User: The target is a bacterial hemagglutination protein: MNGKGKSTLNKHANKHGYLSPEEYLRDARNFLEKQPTSTTESFVSNEGTYFRYDTSTNEFGIVNEYGGISTYFEPEDGLTYWLEQIELYAPK

The starting design is an antibody Fv: VH: QVQLVQSGAEVKKPGASVKVSCKASGYTFTSFMINWMRQAPGQGLEWMGWINTKRGSTKYADKFQGRVTFTLDTSISTAYMELSRLRSDDTAVYYCARIGEDYLSGLAYWGQGTLVTVSS VL: DVVMTQSPLSLPVTLGQPASISCRSSQSLQNKYIMSLVHWYLQKPGQSPQLLIYKASERASGVPDRFSGSGSGTDFTLKISRVEAEDVGVYYCMQVAKIPHTFGQGTKLEIK

This is the structural model for those sequences.
């Protein structure tokens, strides 16, 4: 993976307009650490990255292979964004 | 017993605003987005957008951008839709709805609808 | 915006006979990993819409098995194997793969 992936994640985080980093991290932990529900979908990529999406709240998040939260936001393209992540990163 | 109960019918003049409420019960309000639709008399359904009930973030269909505002009062499990600068072609039944519990479900729960009549 | 085009717009059916409603999207609505994101609703006279089929082919809770859905990509079909009097109303398809979400223009089913 080239270095362009980090720039894309920063663009996604900025689009969601969090007023404080503390609020952002709290929401991200609440989403990524909660028990999955019937509207939750997730996968782990071949590189060990954890992806999670919830169709009931339009929340998306990533935990990197070291256990750190690398992104959390509500995709502008909704479910289409999630389907693209599956296509790009989910093991076949 | 998921229920969405909407406020009563409204009659408005052109140029005014209307605010429709949608009170949810029977589930955790902040766990499901609220979608808003409308249906002009004798016409089809139109999606207006959604509000994330956990964070209050909104998505509006472009057609309504700048005229519609979705808000919440989570203390009473209620979502609101406000449409401003009303025109006669905004006469419609307005609906709130939420998806079902199954993965990738459609809008399984609908409010009863609120008729908004805009007349000069 | 994705345009959903229903056919027919008016569907008179003899009681007990099959009915079929078509919905065509102006763009493909699925990727290779997930089923089509098209839902079907029935709006009976004077009522709110009710969900019949989600994900192109899954029946919602309480929906009789005479209702079935199929399709992928751009073409979607709702079938009723034996029309009953309670099936009268307007049927809508809805795509949720692209924002804004969009409905078909509706198919009015009537008993002739």
């Amino acid at each position: 993976m080239n270095g362009k992936g980090k720039s894309t994640l920063n663009k996604h985080a900025n689009k969601h307009g969090y007023l404080s980093p503390e609020e952002y991290l709290r929401d991200a932990r609440n989403f990524l650490e909660k028990q999955p529900t019937s509207t939750t979908e997730s996968f782990v990529s071949n590189e060990g990255t954890y992806f999670r999406y919830d169709t009931s709240t339009n929340e998306f998040g990533i935990v990197n292979e070291y256990g750190g939260i690398s992104t959390y936001f509500e995709p502008e393209d909704g479910l289409t964004y999630w389907l693209e992540q599956i296509e790009l990163y989910a093991p076949k | 017993q998921v229920q969405l109960v909407q406020s009563g019918a409204e009659v408005k003049k052109p140029g005014a605003s209307v605010k429709v409420s949608c009170k949810a019960s029977g589930y955790t309000f902040t766990s499901f987005m609220i979608n808003w639709m409308r249906q002009a008399p004798g016409q089809g359904l139109e999606w207006m957008g959604w509000i994330n009930t956990k964070r209050g973030s909104t998505k509006y269909a472009d057609k309504f951008q700048g005229r519609v505002t979705f808000t919440l009062d989570t203390s009473i499990s209620t979502a609101y839709m406000e449409l401003s600068r009303l025109r006669s072609d905004d006469t419609a039944v307005y609906y709130c709805a939420r998806i079902g519990e199954d993965y990738l479900s459609g809008l399984a729960y609908w409010g009863q609808g609120t008729l908004v009549t805009v007349s000069s | 915006d994705v345009v959903m085009t229903q056919s027919p717009l008016s569907l008179p059916v003899t009681l007990g006979q099959p009915a079929s409603i078509s919905c065509r999207s102006s763009q493909s609505l699925q990727n290779k990993y997930i089923m089509s994101l098209v839902h079907w609703y029935l709006q009976k006279p004077g009522q709110s819409p009710q969900l019949l089929i989600y994900k192109a082919s899954e029946r919602a809770s309480g929906v009789p098995d005479r209702f079935s859905g199929s399709g992928s990509g751009t073409d979607f079909t709702l079938k009723i194997s034996r029309v009953e009097a309670e099936d009268v109303g307007v049927y809508y398809c809805m795509q949720v793969a692209k924002i804004p979400h969009t409905f078909g223009q509706g198919t009015k089913l009537e008993i002739k």

How does it sit on the target?

Model: All structures and binding effects here are computed, not measured. Numbering runs sequentially along each chain, without an antibody scheme.

Heavy-chain CDR-H1 lies along target S56, T57 and N58. CDR-H2 faces the acidic target residues D27, E59 and E74, while CDR-H3 reaches target S38, E41 and L79. The light chain covers the target helix from L79 to E87.

User: What does heavy-chain N52R/S57T do?

Model: Both original residues hydrogen-bond to target E74, and N52 also bonds to the backbone of target T57. Predicted affinity is far lower. The variant cannot be placed reliably, so its contacts are unknown. Arginine may be too long for this spot, though the edits are not separated.

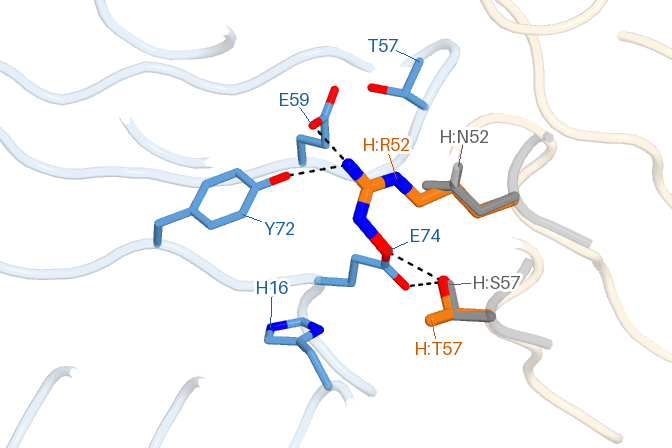
Heavy-chain N52R/S57T near target T57 and E74, with old side chains gray, new ones orange and target residues blue. Dashes in these pictures mark polar contacts in a single prediction; some don't hold up in repeat predictions, and the text doesn't count them.

User: What about heavy-chain Y103S with light-chain K98L?

Model: Y103 rests against target E41, and K98 grazes target T80. The modelled interaction is about unchanged, so the start remains the best design so far. Serine hydrogen-bonds to target E41 and pairs backbones with target S38, while leucine meets target T80. Light-chain K32 loses its packing against target E87, so gains and losses may cancel.

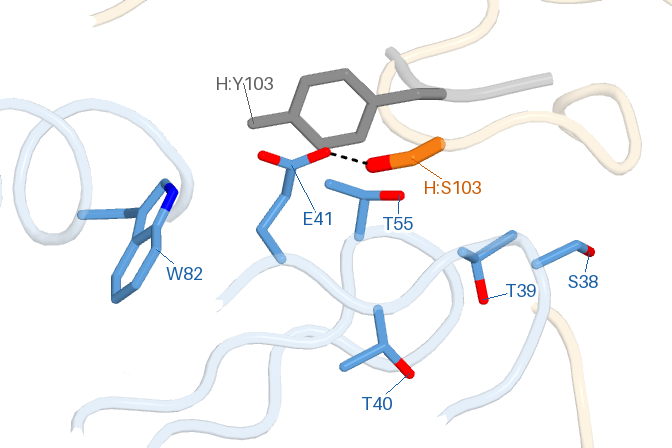
Heavy-chain Y103S beside target S38, T39 and E41.

User: And heavy-chain T30K/S31T/R55E?

Model: T30 skims target T57, and the S31 backbone bonds to target S56. R55 hydrogen-bonds to target Y18 and forms salt bridges with target D27 and E74. The modelled interaction gets much weaker, with no dependable pose. A likely contributor is repulsion between the new glutamate and those acids.

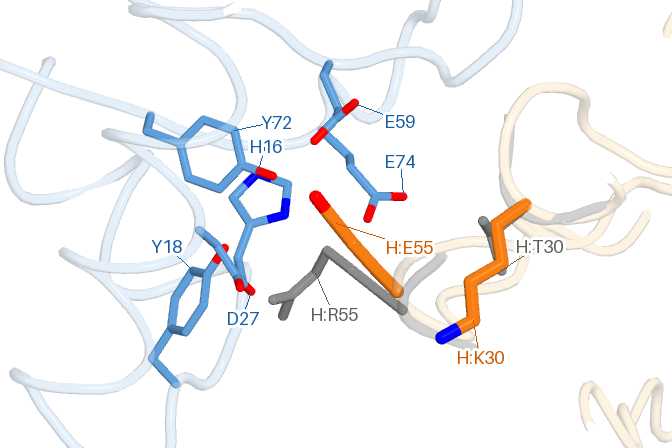
Heavy-chain T30K/R55E, overlaid on the earlier pose, with target Y18, D27 and E74.

User: How does heavy-chain M33H/R55Y with light-chain I34T fare?

Model: M33 pairs backbones with target S56 and lies against target T57 and N58. R55 bridges the target acids, and I34 has no lasting contact. This trial gives far lower predicted affinity and an uncertain placement. Tyrosine cannot replace arginine's charge, and histidine may fit less well than flexible methionine.

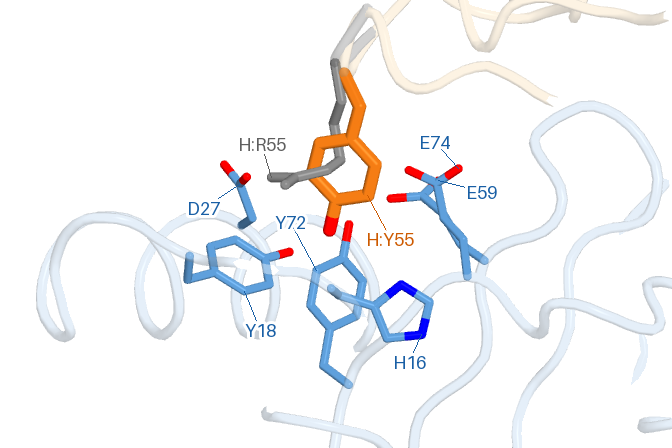
Heavy-chain R55Y, overlaid on the earlier pose, near target Y18, D27 and E74.

User: What happens with heavy-chain F32Y/R55T/L104I?

Model: F32 touches target S56, L104 touches target L79, and R55 holds target Y18, D27 and E74. Predicted affinity is much lower, and no trustworthy structure emerges. Losing the arginine's salt bridges is again plausible, but the other edits may contribute.

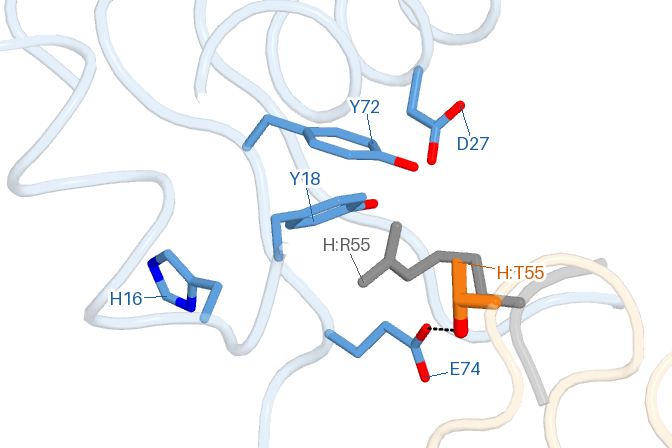
Heavy-chain R55T near target Y18, D27 and E74.

User: And heavy-chain S31P/Y103F with light-chain N31D?

Model: Heavy-chain S31 bonds to target S56, Y103 meets target E41, and light-chain N31 bonds to the backbone of target L83. The modelled interaction becomes far weaker, leaving the pose unresolved. Proline restricts the backbone, and aspartate lacks asparagine's side-chain hydrogen-bond donor; either could matter.

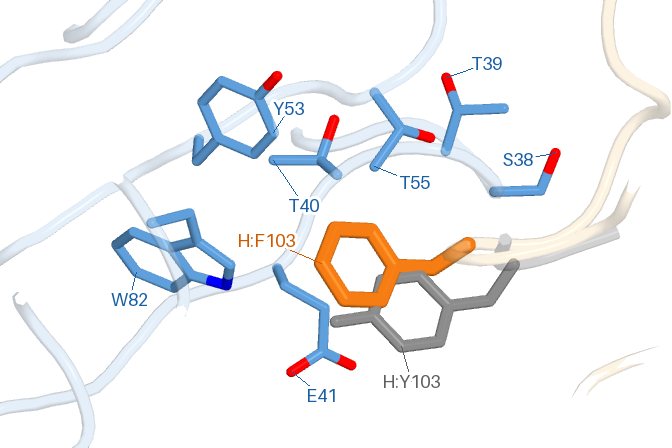
Heavy-chain Y103F near target T39, E41 and T55.

User: What does heavy-chain Y103A/L104Y do?

Model: Y103 lies against target E41, and L104 against target L79. Predicted affinity is far higher, making this the best design so far, and both edits carry forward.

The A103 backbone hydrogen-bonds to target S38 and T55. Y104 keeps the contact with target L79, packs against target E41, T55 and W82, and hydrogen-bonds to E41 and W82. A small residue probably lets the loop settle closer, while tyrosine suits a site that is partly hydrophobic and partly polar. The earlier trial with serine at 103 brought no net gain, so shrinking that residue may not suffice.

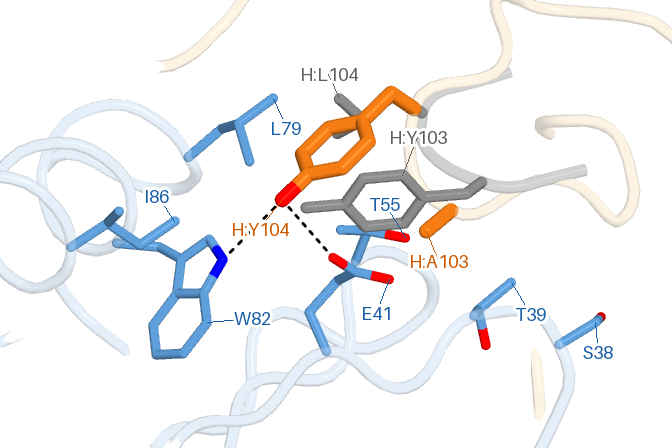
Heavy-chain Y103A/L104Y among target S38, E41, T55, L79 and W82.

User: From there, what about heavy-chain E101D/L107F with light-chain H101Y?

Model: E101 bonds through its backbone to target S38; the other two have no steady contact. The modelled interaction gets stronger, and all three edits join the best design so far.

Aspartate keeps the backbone bond, phenylalanine stays off the target, and tyrosine only brushes target L79. Elsewhere, heavy-chain W50 packs against target D77, heavy-chain K59 forms a salt bridge with it, and the light-chain K32 backbone bonds to target E87, though some packing is lost. The benefit may come indirectly, through loop positioning.

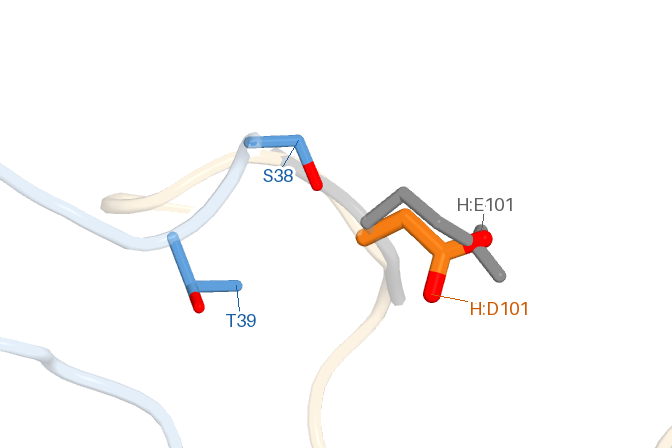
Heavy-chain E101D beside target S38 and T39.

User: How about heavy-chain M33H/Y104K with light-chain M35W?

Model: M33 lies along target S56 to N58, Y104 engages target E41, L79 and W82, and M35 grazes target L83. The result is far lower predicted affinity, without a reliable pose. Lysine might pair with target E41 but cannot reproduce the ring's packing, and the other edits may add strain.

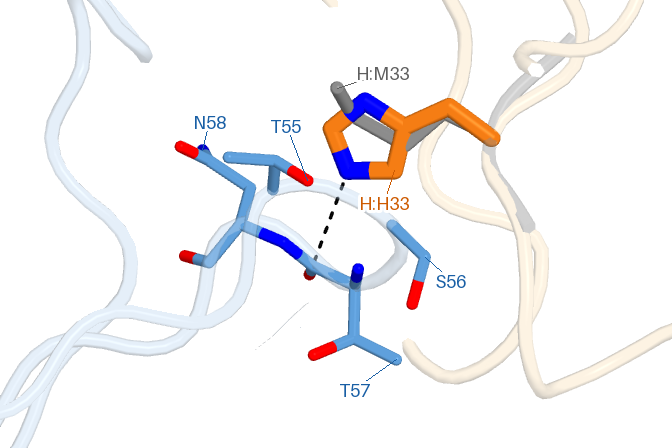
Heavy-chain M33H near target S56, T57 and N58.

User: And heavy-chain F32M with light-chain L37E/V96I?

Model: F32 contacts target T39 and S56, L37 covers target L79 and L83, and V96 skims target L79 and T80. The modelled interaction gets weaker. Isoleucine packs against target L79, but methionine loses target T39 and glutamate loses target L83. A charge probably suits those leucines poorly.

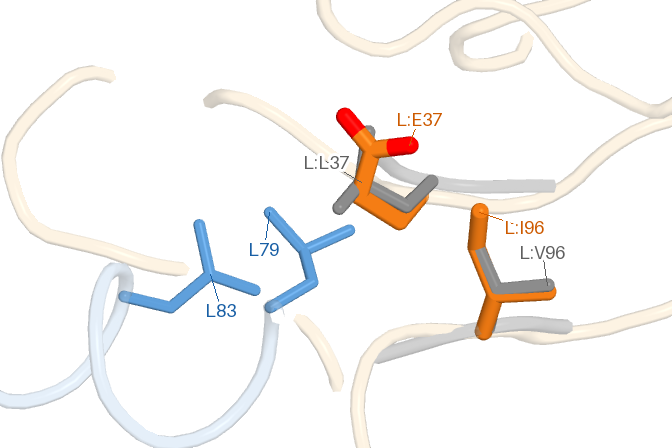
Light-chain L37E/V96I beside target L79 and L83.

User: What comes of heavy-chain F32L/M33I?

Model: F32 rests on target T39 and S56, and M33 on target T57 and N58. Predicted affinity ends up much lower. Backbone pairing with target S56 survives, but packing against T39 and T57 goes. Heavy-chain N52 and R55 also lose bonds to target E74, suggesting that these branched replacements disturb neighbouring CDR-H2.

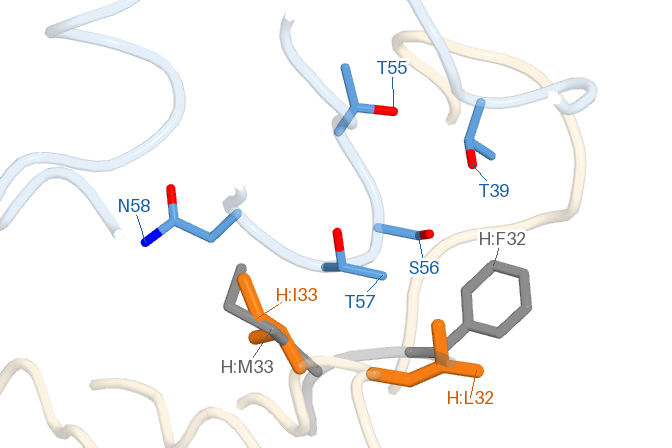
Heavy-chain F32L/M33I near target T39, S56, T57 and N58.

User: What about heavy-chain K59P/G100Q with light-chain Y33F?

Model: K59 pairs with target D77, G100 brushes target T39, and Y33 lies against target I86 and A90. A far weaker modelled interaction follows. The salt bridge disappears, glutamine adds little, and phenylalanine retains only target I86. Heavy-chain W50 and I99 also lose packing, perhaps because adding proline and removing glycine distort the backbone.

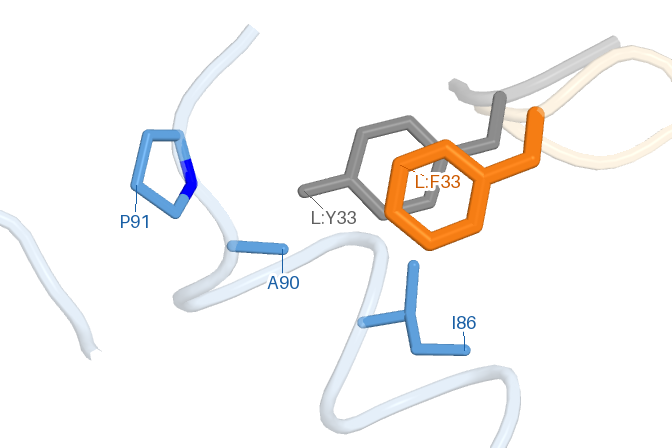
Light-chain Y33F beside target I86, A90 and P91.

User: And heavy-chain R55H/K59T?

Model: R55 bonds to target Y18 and Y72 and bridges target D27 and E74, while K59 bridges target D77. Predicted affinity is lower. Histidine hydrogen-bonds to target D27 and E74 but misses the tyrosines, and threonine scarcely reaches target E76. Hydrogen bonds seem to replace the salt bridges only partly.

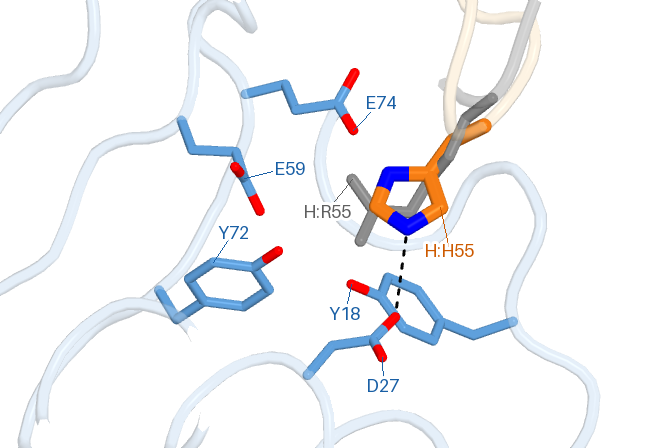
Heavy-chain R55H among target Y18, D27, Y72 and E74.

User: How does heavy-chain K54Y/A103Y with light-chain L29F fare?

Model: K54 forms a salt bridge with target E59, the A103 backbone bonds to target S38 and T55, and L29 has no stable contact. The modelled interaction gets much weaker. Y54 trades the salt bridge for a hydrogen bond to target N30, and F29 stays out of contact. Y103 still packs but loses its backbone bonds, consistent with bulk holding the loop away.

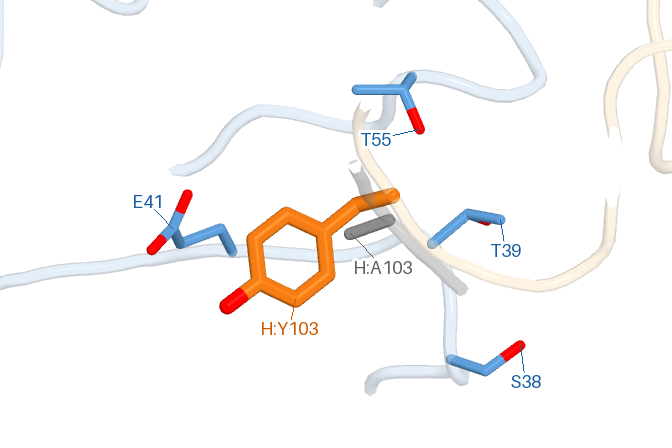
Heavy-chain A103Y near target S38, T39, E41 and T55.

User: What does heavy-chain K59N with light-chain I99L do?

Model: Both original residues contact target D77, lysine by charge and isoleucine by packing. Predicted affinity stays about the same, and neither edit is kept. Leucine preserves the packing, while asparagine bonds to the backbone of target E76, possibly offsetting the lost salt bridge.

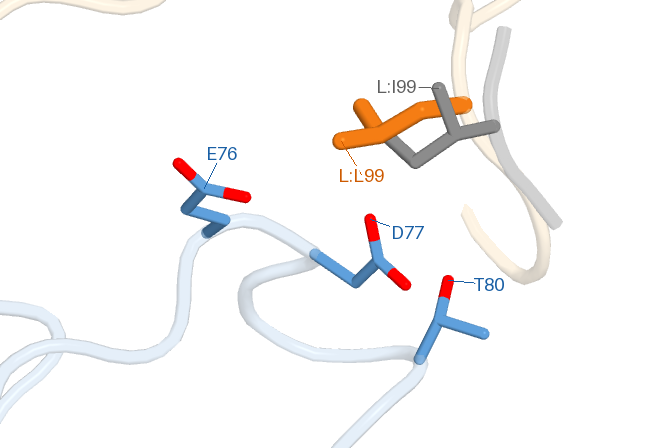
Light-chain I99L beside target E76, D77 and T80.

User: And heavy-chain N52R with light-chain K32Q/Y101F?

Model: N52 bonds to target T57 and E74, K32 bonds to target E87 and A90, and Y101 grazes target L79. Here the modelled interaction is far weaker. Arginine gains a salt bridge to target E74, but heavy-chain R55 loses its bonds to target Y18 and D27, suggesting crowding. Glutamine also gives up lysine's bonds, and phenylalanine makes no steady contact, so the cause may be shared.

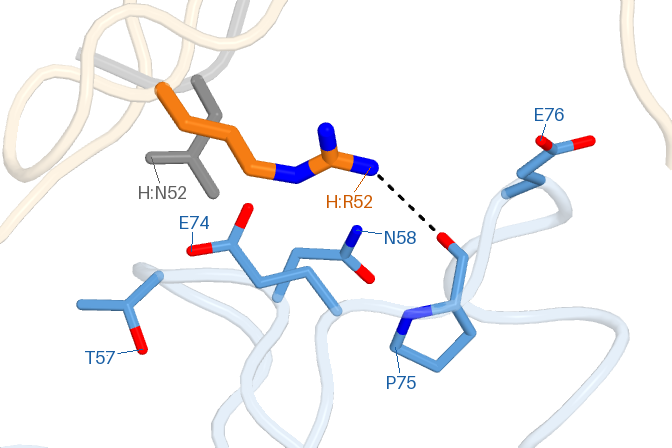
Heavy-chain N52R near target T57, N58 and E74.

User: What about heavy-chain S57T with light-chain L37K?

Model: S57 hydrogen-bonds to target E74, and L37 covers target L79 and L83. Predicted affinity comes out lower. Threonine keeps the bond, but lysine loses target L79, and light-chain K32 loses its bonds to target E87 and A90. As with glutamate, a charge at light-chain 37 is the likely problem.

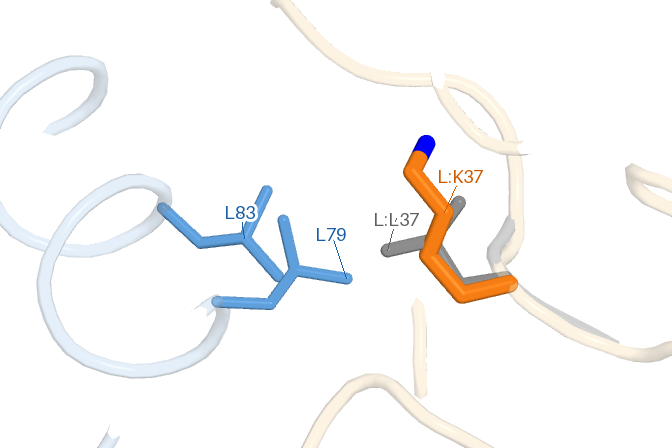
Light-chain L37K beside target L79 and L83.

User: Which design is best overall, and what does this target want?

Model: The best carries heavy-chain E101D/Y103A/L104Y/L107F and light-chain H101Y, with a confidently modelled interface and far higher predicted affinity than the start. Its sequence is: VH: QVQLVQSGAEVKKPGASVKVSCKASGYTFTSFMINWMRQAPGQGLEWMGWINTKRGSTKYADKFQGRVTFTLDTSISTAYMELSRLRSDDTAVYYCARIGDDAYSGFAYWGQGTLVTVSS VL: DVVMTQSPLSLPVTLGQPASISCRSSQSLQNKYIMSLVHWYLQKPGQSPQLLIYKASERASGVPDRFSGSGSGTDFTLKISRVEAEDVGVYYCMQVAKIPYTFGQGTKLEIK

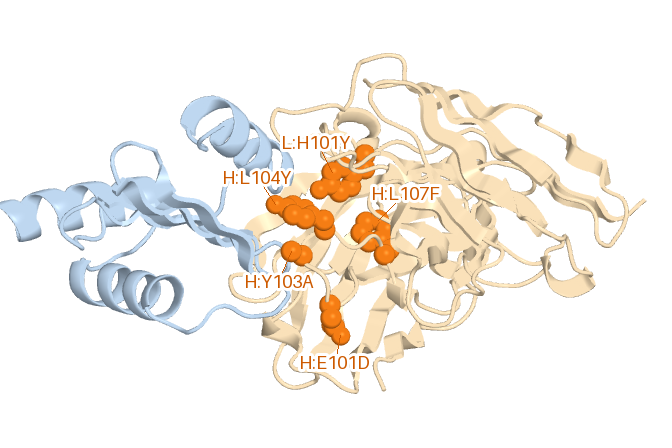
The final complex, with the target pale blue, the binder pale orange and side chains that differ from the start as orange spheres.

Because edits came in groups, preferences at single positions are inferences. In CDR-H3, the predictions favor a small residue at heavy-chain 103, whose backbone can reach target S38 and T55, together with tyrosine at 104 against target E41, L79 and W82. They also favor heavy-chain D101 and F107 with light-chain Y101 as a set.

For the target's acidic patch, they favor positive heavy-chain K54 and R55, with compact hydrogen-bonding residues at 52 and 57. Heavy-chain F32 and M33 suit the target loop around S56. Along the target helix, they favor hydrophobic light-chain L37, with light-chain K32 and Y33 at its end. Heavy-chain 59 appears to tolerate asparagine, and light-chain 99 leucine.

The predictions argue against replacing heavy-chain R55 or M33, putting arginine at heavy-chain 52, restoring bulk at heavy-chain 103, or placing either charge against target L79 and L83.